Engineer: The target is YafP, a putative acetyltransferase from Nostocaceae: MSEIVKSNIKVRCCLPSDAESVLKVHRAAIHGTASSCYPKEIIQDWASPITPSKIKAFADNTVIGEETRIVAEINGQIVGFGAIVVSNSELRAVYVSPSFGRSGVGTAILQELERLAHERGLSELHLNASLNAEPFYQVNGYINEGFEEHILRSGRKMPSVRMRKKL

The starting nanobody, our first parent sequence, is: EVQLVESGGGVVQPGRSLRLSCAASGFTISREYMHWVRQAPGKGLEWIGNINRFGRTSYNPSLKSLVTISRDDSTNTLYLQMNSLRAEDTAIYYCARESPFGIILFEFDYWGKGTLVTVSS

Predicted starting complex, target first:
């Protein structure tokens, strides 16, 4: 009949000018997908307000050169982003606007990050997954290696899952 | 509760070296991204570098040849080694913890009170 077409998802390098859009996606994704797994105090700590200084800090960190960042666009709109740190084989993030959930955006970002990691000579990727994100990584071949806890500003404990994939 | 306490600051002559310490309590330092940041008199904050949970470091390119960040997991302590100090390195030096799950660098949820380093003849 017809195939589900991914041709309208464009994945590209993140630019400093993308900073505000990326932070909006990050905040929206957390609020839209994490509430089933975390109380609102954890979500508020994790998805803090977007400020001009935060936008500048995100844009400026391209100077340190440690993260490889990509964005996904649909019709020119940034709808997702992700990042790896090649030097330690780490997947830092995949976030997708909740309005574009189940549209293949997350998988497109992850596949491109894994391709970039492989090109840079990595044989595996490690990550800490939020509880709400763990099923996405599991479906994409990441193996659960155990739980961790992080102590937030509020003193609350945020559980996460260590995961790994051989590339 | 989470605390970060810097120490080791003081007056030092140009060309000398100095090691700063940051004792952490209330969390395990080796599970987080930990940073050093400084503020010279009358200036804004300047990021020095970080160390991640795998022990890997990254540095401000302008300071890379002068500094080394390390940690001791058994004492839960972060270190900053500074070499070949110059008058412009006079600043208050802070250690800071990056917010968990932060893919947004420089979002810090805890700071120490700072330790003053004065580089003068």
């Amino acid at each position: 009949m017809s195939e589900i077409v991914k041709s309208n998802i464009k994945v590209r390098c993140c630019l400093p000018s993308d900073a505000e859009s990326v932070l909006k996606v990050h905040r929206a994704a957390i609020h839209g997908t994490a509430s089933s797994c975390y109380p609102k105090e954890i979500i508020q700590d994790w998805a803090s307000p977007i400020t001009p200084s935060k936008i500048k800090a995100f844009a400026d960190n391209t100077v340190i050169g440690e993260e490889t960042r990509i964005v996904a666009e649909i019709n020119g709109q940034i709808v997702g982003f992700g990042a790896i740190v090649v030097s330690n084989s780490e997947l830092r993030a995949v976030y997708v606007s909740p309005s574009f959930g189940r549209s293949g955006v997350g998988t497109a970002i992850l596949q491109e990050l894994e391709r970039l990691a492989h090109e840079r000579g990595l044989s595996e990727l490690h990550l800490n997954a939020s509880l709400n994100a763990e099923p996405f990584y599991q479906v994409n071949g990441y193996i659960n290696e155990g739980f961790e806890e992080h102590i937030l500003r509020s003193g609350r404990k945020m559980p996460s899952v260590r995961m790994r994939k051989k590339l | 509760e989470v605390q970060l306490v810097e120490s080791g600051g003081g007056v030092v002559q140009p060309g000398r070296s100095l090691r700063l310490s940051c004792a952490a309590s209330g969390f395990t330092i080796s599970r987080e991204y930990m940073h050093w940041v400084r503020q010279a008199p009358g200036k804004g904050l300047e990021w020095i570098g970080n160390i991640n949970r795998f022990g890997r470091t990254s540095y401000n390119p302008s300071l890379k040849s002068l500094v080394t960040i390390s940690r001791d997991d058994s004492t839960n302590t972060l270190y900053l080694q500074m070499n070949s100090l110059r008058a412009e390195d006079t600043a208050i030096y802070y250690c800071a913890r990056e917010s968990p799950f932060g893919i947004i660098l420089f979002e810090f949820d805890y700071w120490g009170k700072g330790t003053l380093v004065t580089v003068s003849s």

Where does it sit?

Analyst: Its CDR3 lies against target W46, F58 and F81 and reaches H150 through R153, while CDR2 meets a polar patch around target N88 and E90. Numbering is sequential along each chain. The structures are models, so every effect on binding is a prediction, not a measurement.

Engineer: What do F101Y and F106I do together in CDR3?

Analyst: Predicted binding is weaker. Binder F101 nestles among target W46, H150, M158 and their neighbors, whereas F106 only grazes target N61 and I64. The candidate has no reliable pose, and this pair alone cannot assign blame.

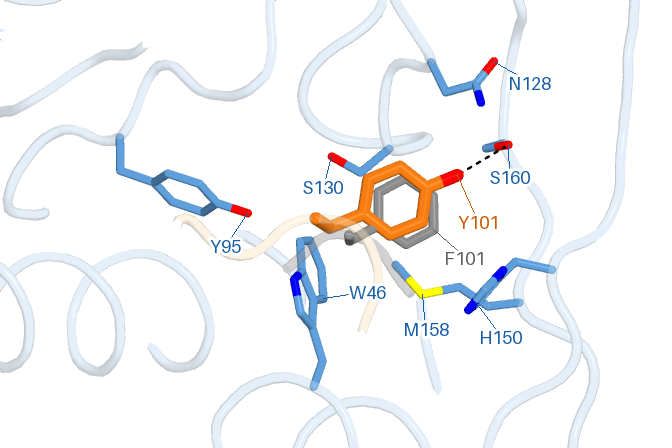
F101Y, with the old side chain gray, the new one orange, and target residues including W46, H150 and M158 blue. The close-ups each come from a single predicted structure, whose polar contacts are dashed; some don't hold up in repeat predictions, and the text doesn't count them.

Engineer: And I103H, in the same loop?

Analyst: Computed binding holds about level, and the parent sequence stays. Isoleucine rests against target H26 and F81; histidine instead lies against target R92 and hydrogen-bonds to it through the backbone. Binder I104 shifts onto F81, which may compensate.

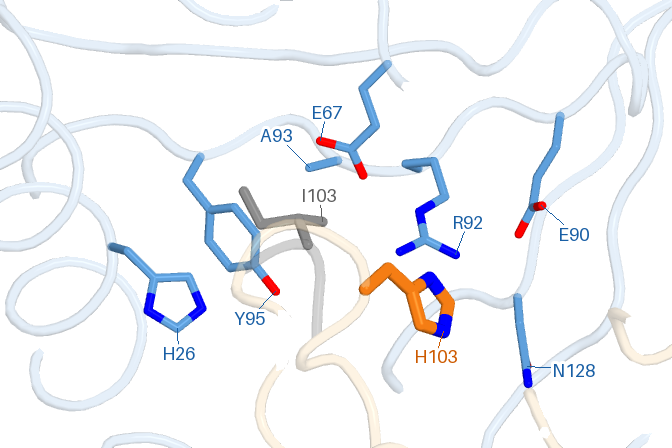
I103H, with target H26, E90 and R92.

Engineer: What about E32L in CDR1?

Analyst: It is expected to hurt. Glutamate hydrogen-bonds to target H150, which a leucine side chain cannot do. That is a plausible cause, though the candidate's placement is uncertain.

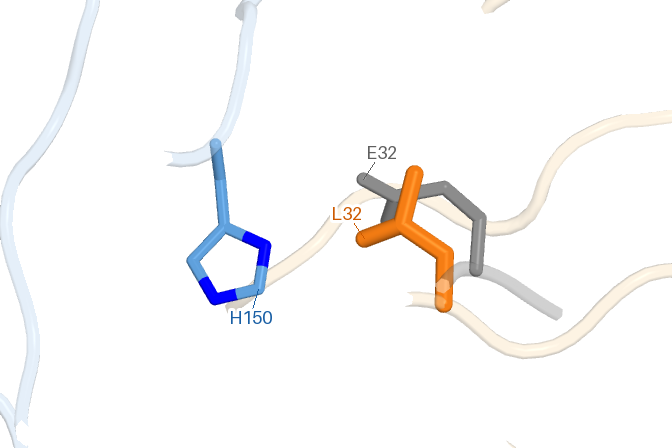
E32L, with target H150.

Engineer: How does E107L in CDR3 fare?

Analyst: It is predicted to destabilize the complex. Leucine cannot keep glutamate's salt bridge to target K54, and may sit poorly in polar surroundings. No dependable pose shows which matters.

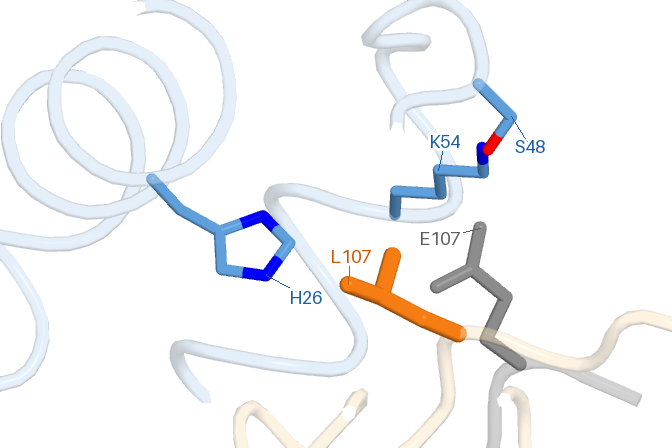
E107L, with target H26, S48 and K54.

Engineer: What happens with I103D?

Analyst: Computed binding goes down, and the new contacts are unresolved. Since histidine is tolerated, the likely problem is putting a short, negatively charged side chain where isoleucine meets target H26 and F81.

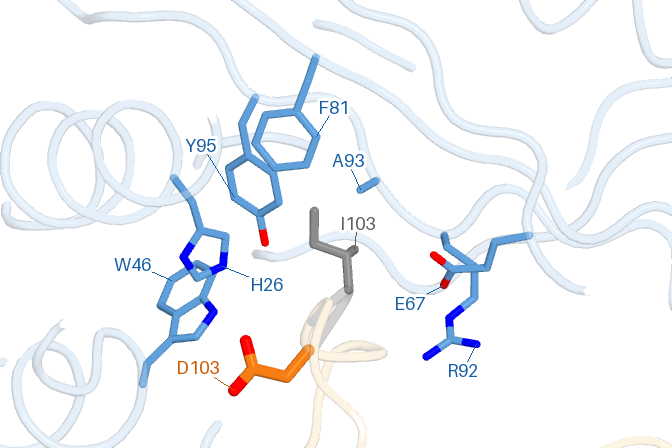
I103D, with target H26, E67 and F81.

Engineer: And R53K in CDR2?

Analyst: That candidate is less likely to bind, by the model. Arginine forms a salt bridge with target E90 and leans on N128. Lysine keeps the charge, so arginine's reach or flat tip may matter, but no clear pose confirms that.

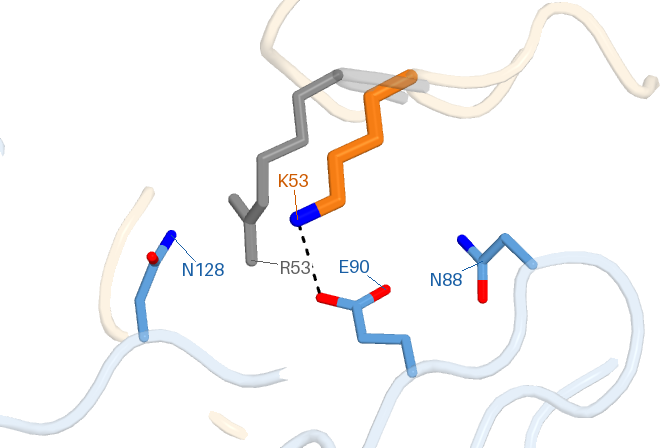
R53K, with target N88, E90 and N128.

Engineer: What does F101Y do alone?

Analyst: It weakens predicted binding even without F106I. The pose is again unsettled, but the snug pocket around target W46 and M158 may have no room or partner for an added hydroxyl.

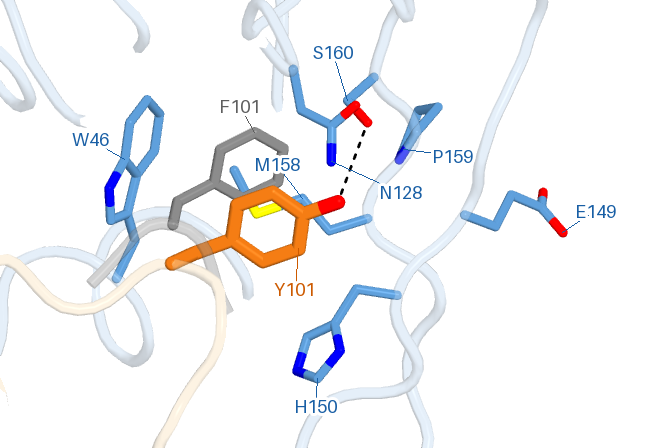
F101Y, with target W46, H150, M158 and S160.

Engineer: How about F101G with E107D?

Analyst: The pair is expected to hurt. Glycine removes the ring from that pocket, and aspartate shortens the side chain reaching target K54. Either could contribute, and the model cannot place this candidate reliably.

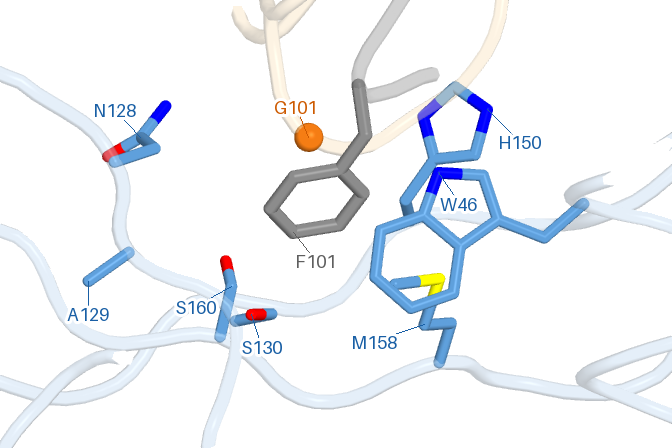
F101G, with target W46, N128, H150 and M158.

Engineer: And F106G?

Analyst: Predicted binding is far stronger, and this becomes the parent sequence. Phenylalanine hardly meets the target, and glycine makes no lasting contact. Elsewhere, binder F54 gains target R162 and binder I103 replaces I104 against target L23, while the bonds from binder E107 to target K54 and binder Y33 to target R92 disappear. These trades don't explain so large a gain; perhaps glycine lets CDR3 settle more comfortably.

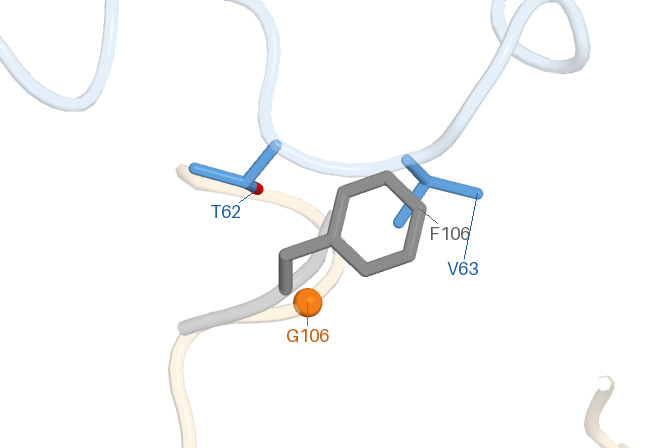
F106G, with the old binder laid onto the new pose beside target T62 and V63.

Engineer: What follows from R56G in CDR2 plus G102S in CDR3?

Analyst: Computed binding goes up, and both carry forward. Binder position 56 gives up a hydrogen bond to target S89 and most of its contact with N88. Binder S102 makes a backbone hydrogen bond to target R92, which glycine only brushes, and binder Y110 bonds to the backbone of target R153. Neither change can take the credit alone.

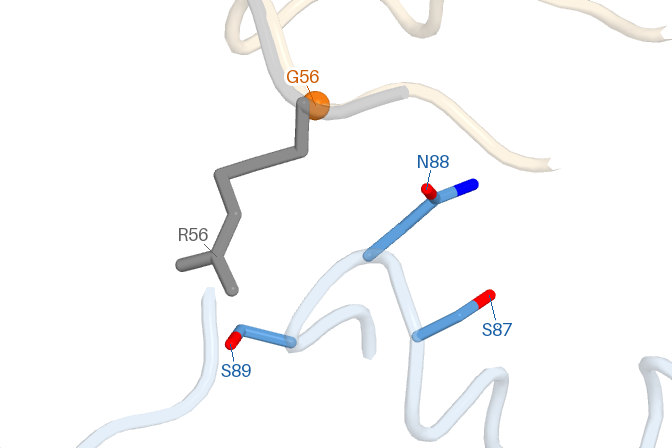
R56G, with target S87, N88 and S89.

Engineer: What about P100T in CDR3?

Analyst: Predicted binding is much weaker. Proline lies against target H150 and L152, whereas threonine meets target N128. Binder E32 also loses its packing against H150, and binder N52 its hydrogen bond to target E90. Proline's rigid ring may hold the loop in a shape that supports neighboring contacts.

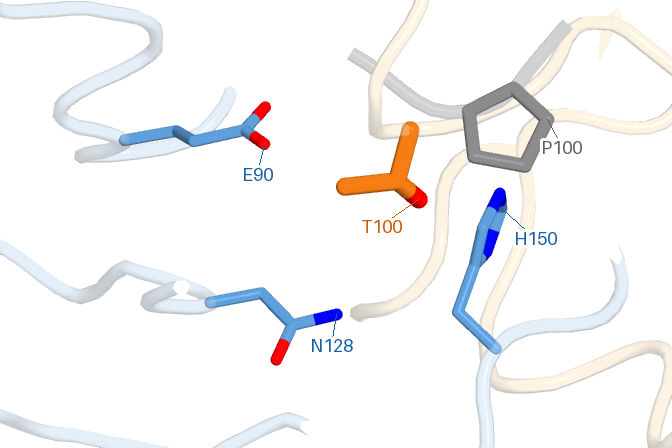
P100T, with the old binder laid onto the new pose beside target E90, N128 and H150.

Engineer: And S58Q in CDR2?

Analyst: It is expected to help, and joins the parent sequence. Serine hydrogen-bonds to target S87; the longer glutamine reaches the backbone of target E66 instead. Binder W47 and L105 gain packing on the same target loop, at I64 and G65, suggesting that this edge closes more snugly.

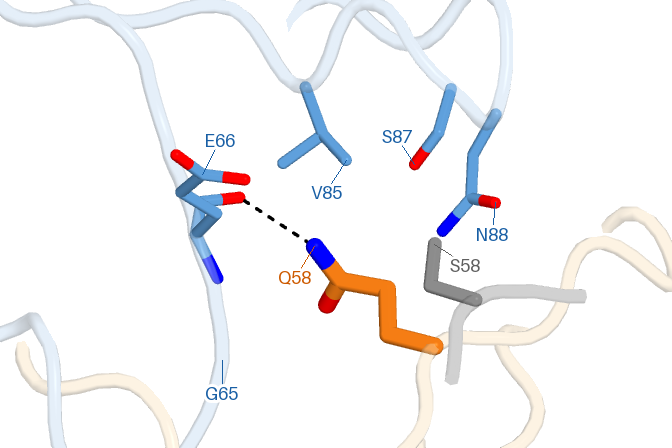
S58Q, with target G65, E66 and S87.

Engineer: How does S102D fare?

Analyst: Computed binding drops sharply, leaving no trustworthy pose. Serine's backbone bonds to target R92. An acid might seem suited to an arginine, but a backbone bond doesn't mean the side chain points there. Aspartate may instead bury a charge or distort the loop.

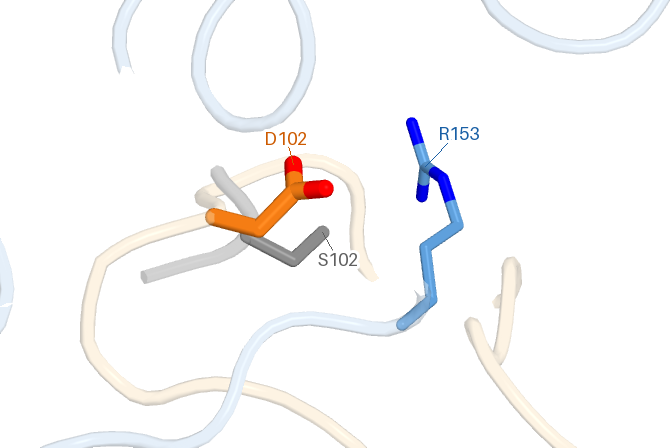
S102D, with target R153.

Engineer: What about F101L with I104L?

Analyst: Together they are predicted to destabilize the complex. Binder L101 still touches target W46 and M158 and adds D45 and L152, but loses the rest of the pocket and the backbone bond to W46. Binder L104 keeps target A57 and F58 but loses K54, and binder S102 releases target R92. Shape seems to matter beyond hydrophobicity, though the two effects cannot be separated.

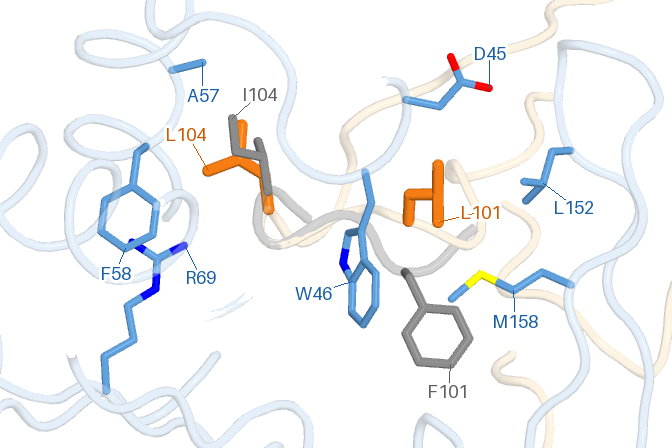
F101L and I104L, with target W46, A57, F58 and M158.

Engineer: And N52G in CDR2?

Analyst: This candidate is more likely to bind, by the model, and becomes the parent sequence. Asparagine's hydrogen bond to target E90 goes, along with most of its packing against N88. Binder Y33 and the F54 backbone now hydrogen-bond to target N88, while binder T57 lets go of it. Removing the side chain may let the loop fit around N88 better.

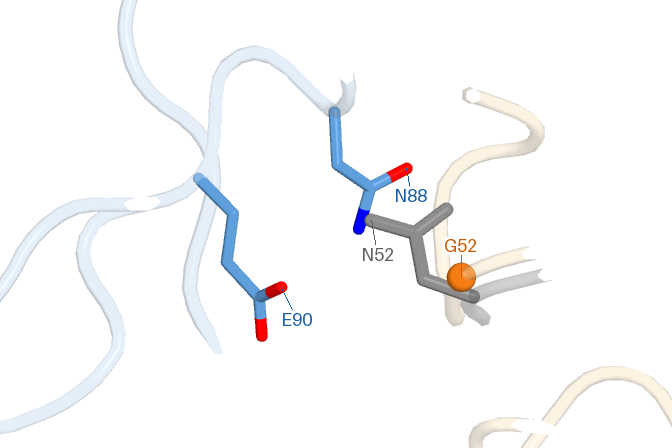
N52G, with target N88 and E90.

Engineer: What does E107D do alone?

Analyst: Predicted binding is essentially unchanged, so glutamate stays. By now it only skims target K54, and aspartate has no steady partner, so there is probably little to lose. Extra packing by binder I103, I104 and L105 brings no clear benefit.

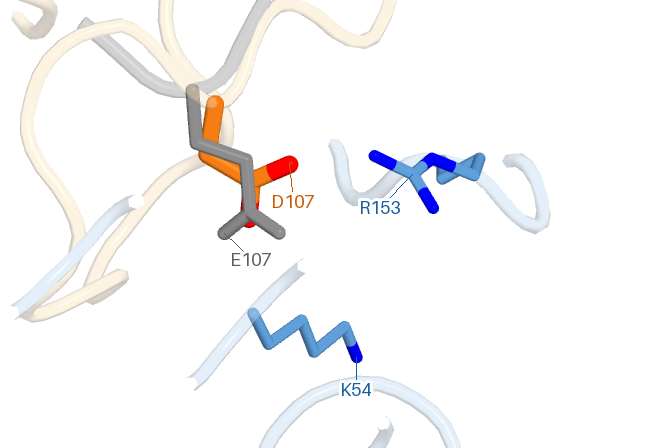
E107D, with target K54 and R153.

Engineer: And G56T?

Analyst: Computed binding goes down. Threonine hydrogen-bonds to target N88 and the S87 backbone, but the backbone bonds from binder F54, G55 and G56 to N88 are lost. A branched side chain probably disturbs the turn cradling that residue.

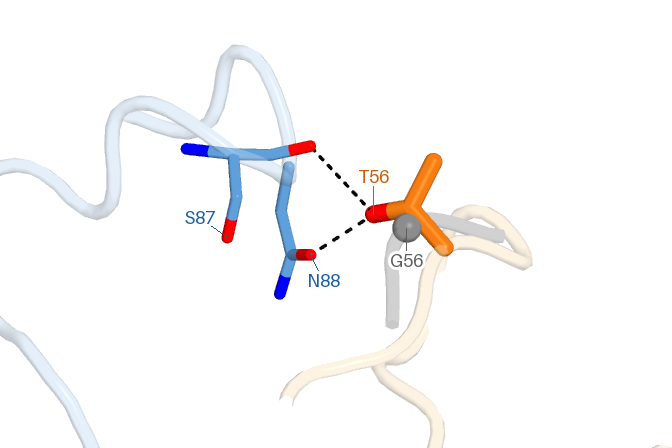
G56T, with target S87 and N88.

Engineer: Which candidate comes out best overall?

Analyst: The one carrying N52G, R56G, S58Q, G102S and F106G. Its interface is modeled with confidence, and its predicted binding is far stronger than the starting nanobody's: EVQLVESGGGVVQPGRSLRLSCAASGFTISREYMHWVRQAPGKGLEWIGNIGRFGGTQYNPSLKSLVTISRDDSTNTLYLQMNSLRAEDTAIYYCARESPFSIILGEFDYWGKGTLVTVSS

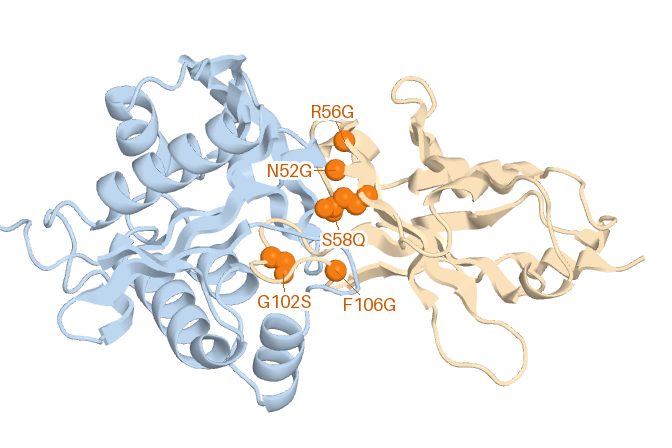
The whole final complex, with the target pale blue, the binder pale orange and side chains that differ from the start as orange spheres.

Engineer: So what does this target want from a binder?

Analyst: In CDR3, the predictions favor proline at 100, phenylalanine at 101 for the pocket at target W46, and isoleucines at 103 and 104 against target F81 and F58, although histidine is tolerated at 103. They also favor glycine at 106, and serine over aspartate at 102, whose backbone meets target R92.

On the polar side, they favor binder E32 for target H150, binder R53 for target E90, and binder Q58 for the backbone of target E66. Glycines at 52 and 56 appear to let the CDR2 backbone wrap target N88.

They argue against tyrosine at 101, threonine at 56 or 100, aspartate at 102 or 103, leucine at 32 or 107, and lysine at 53.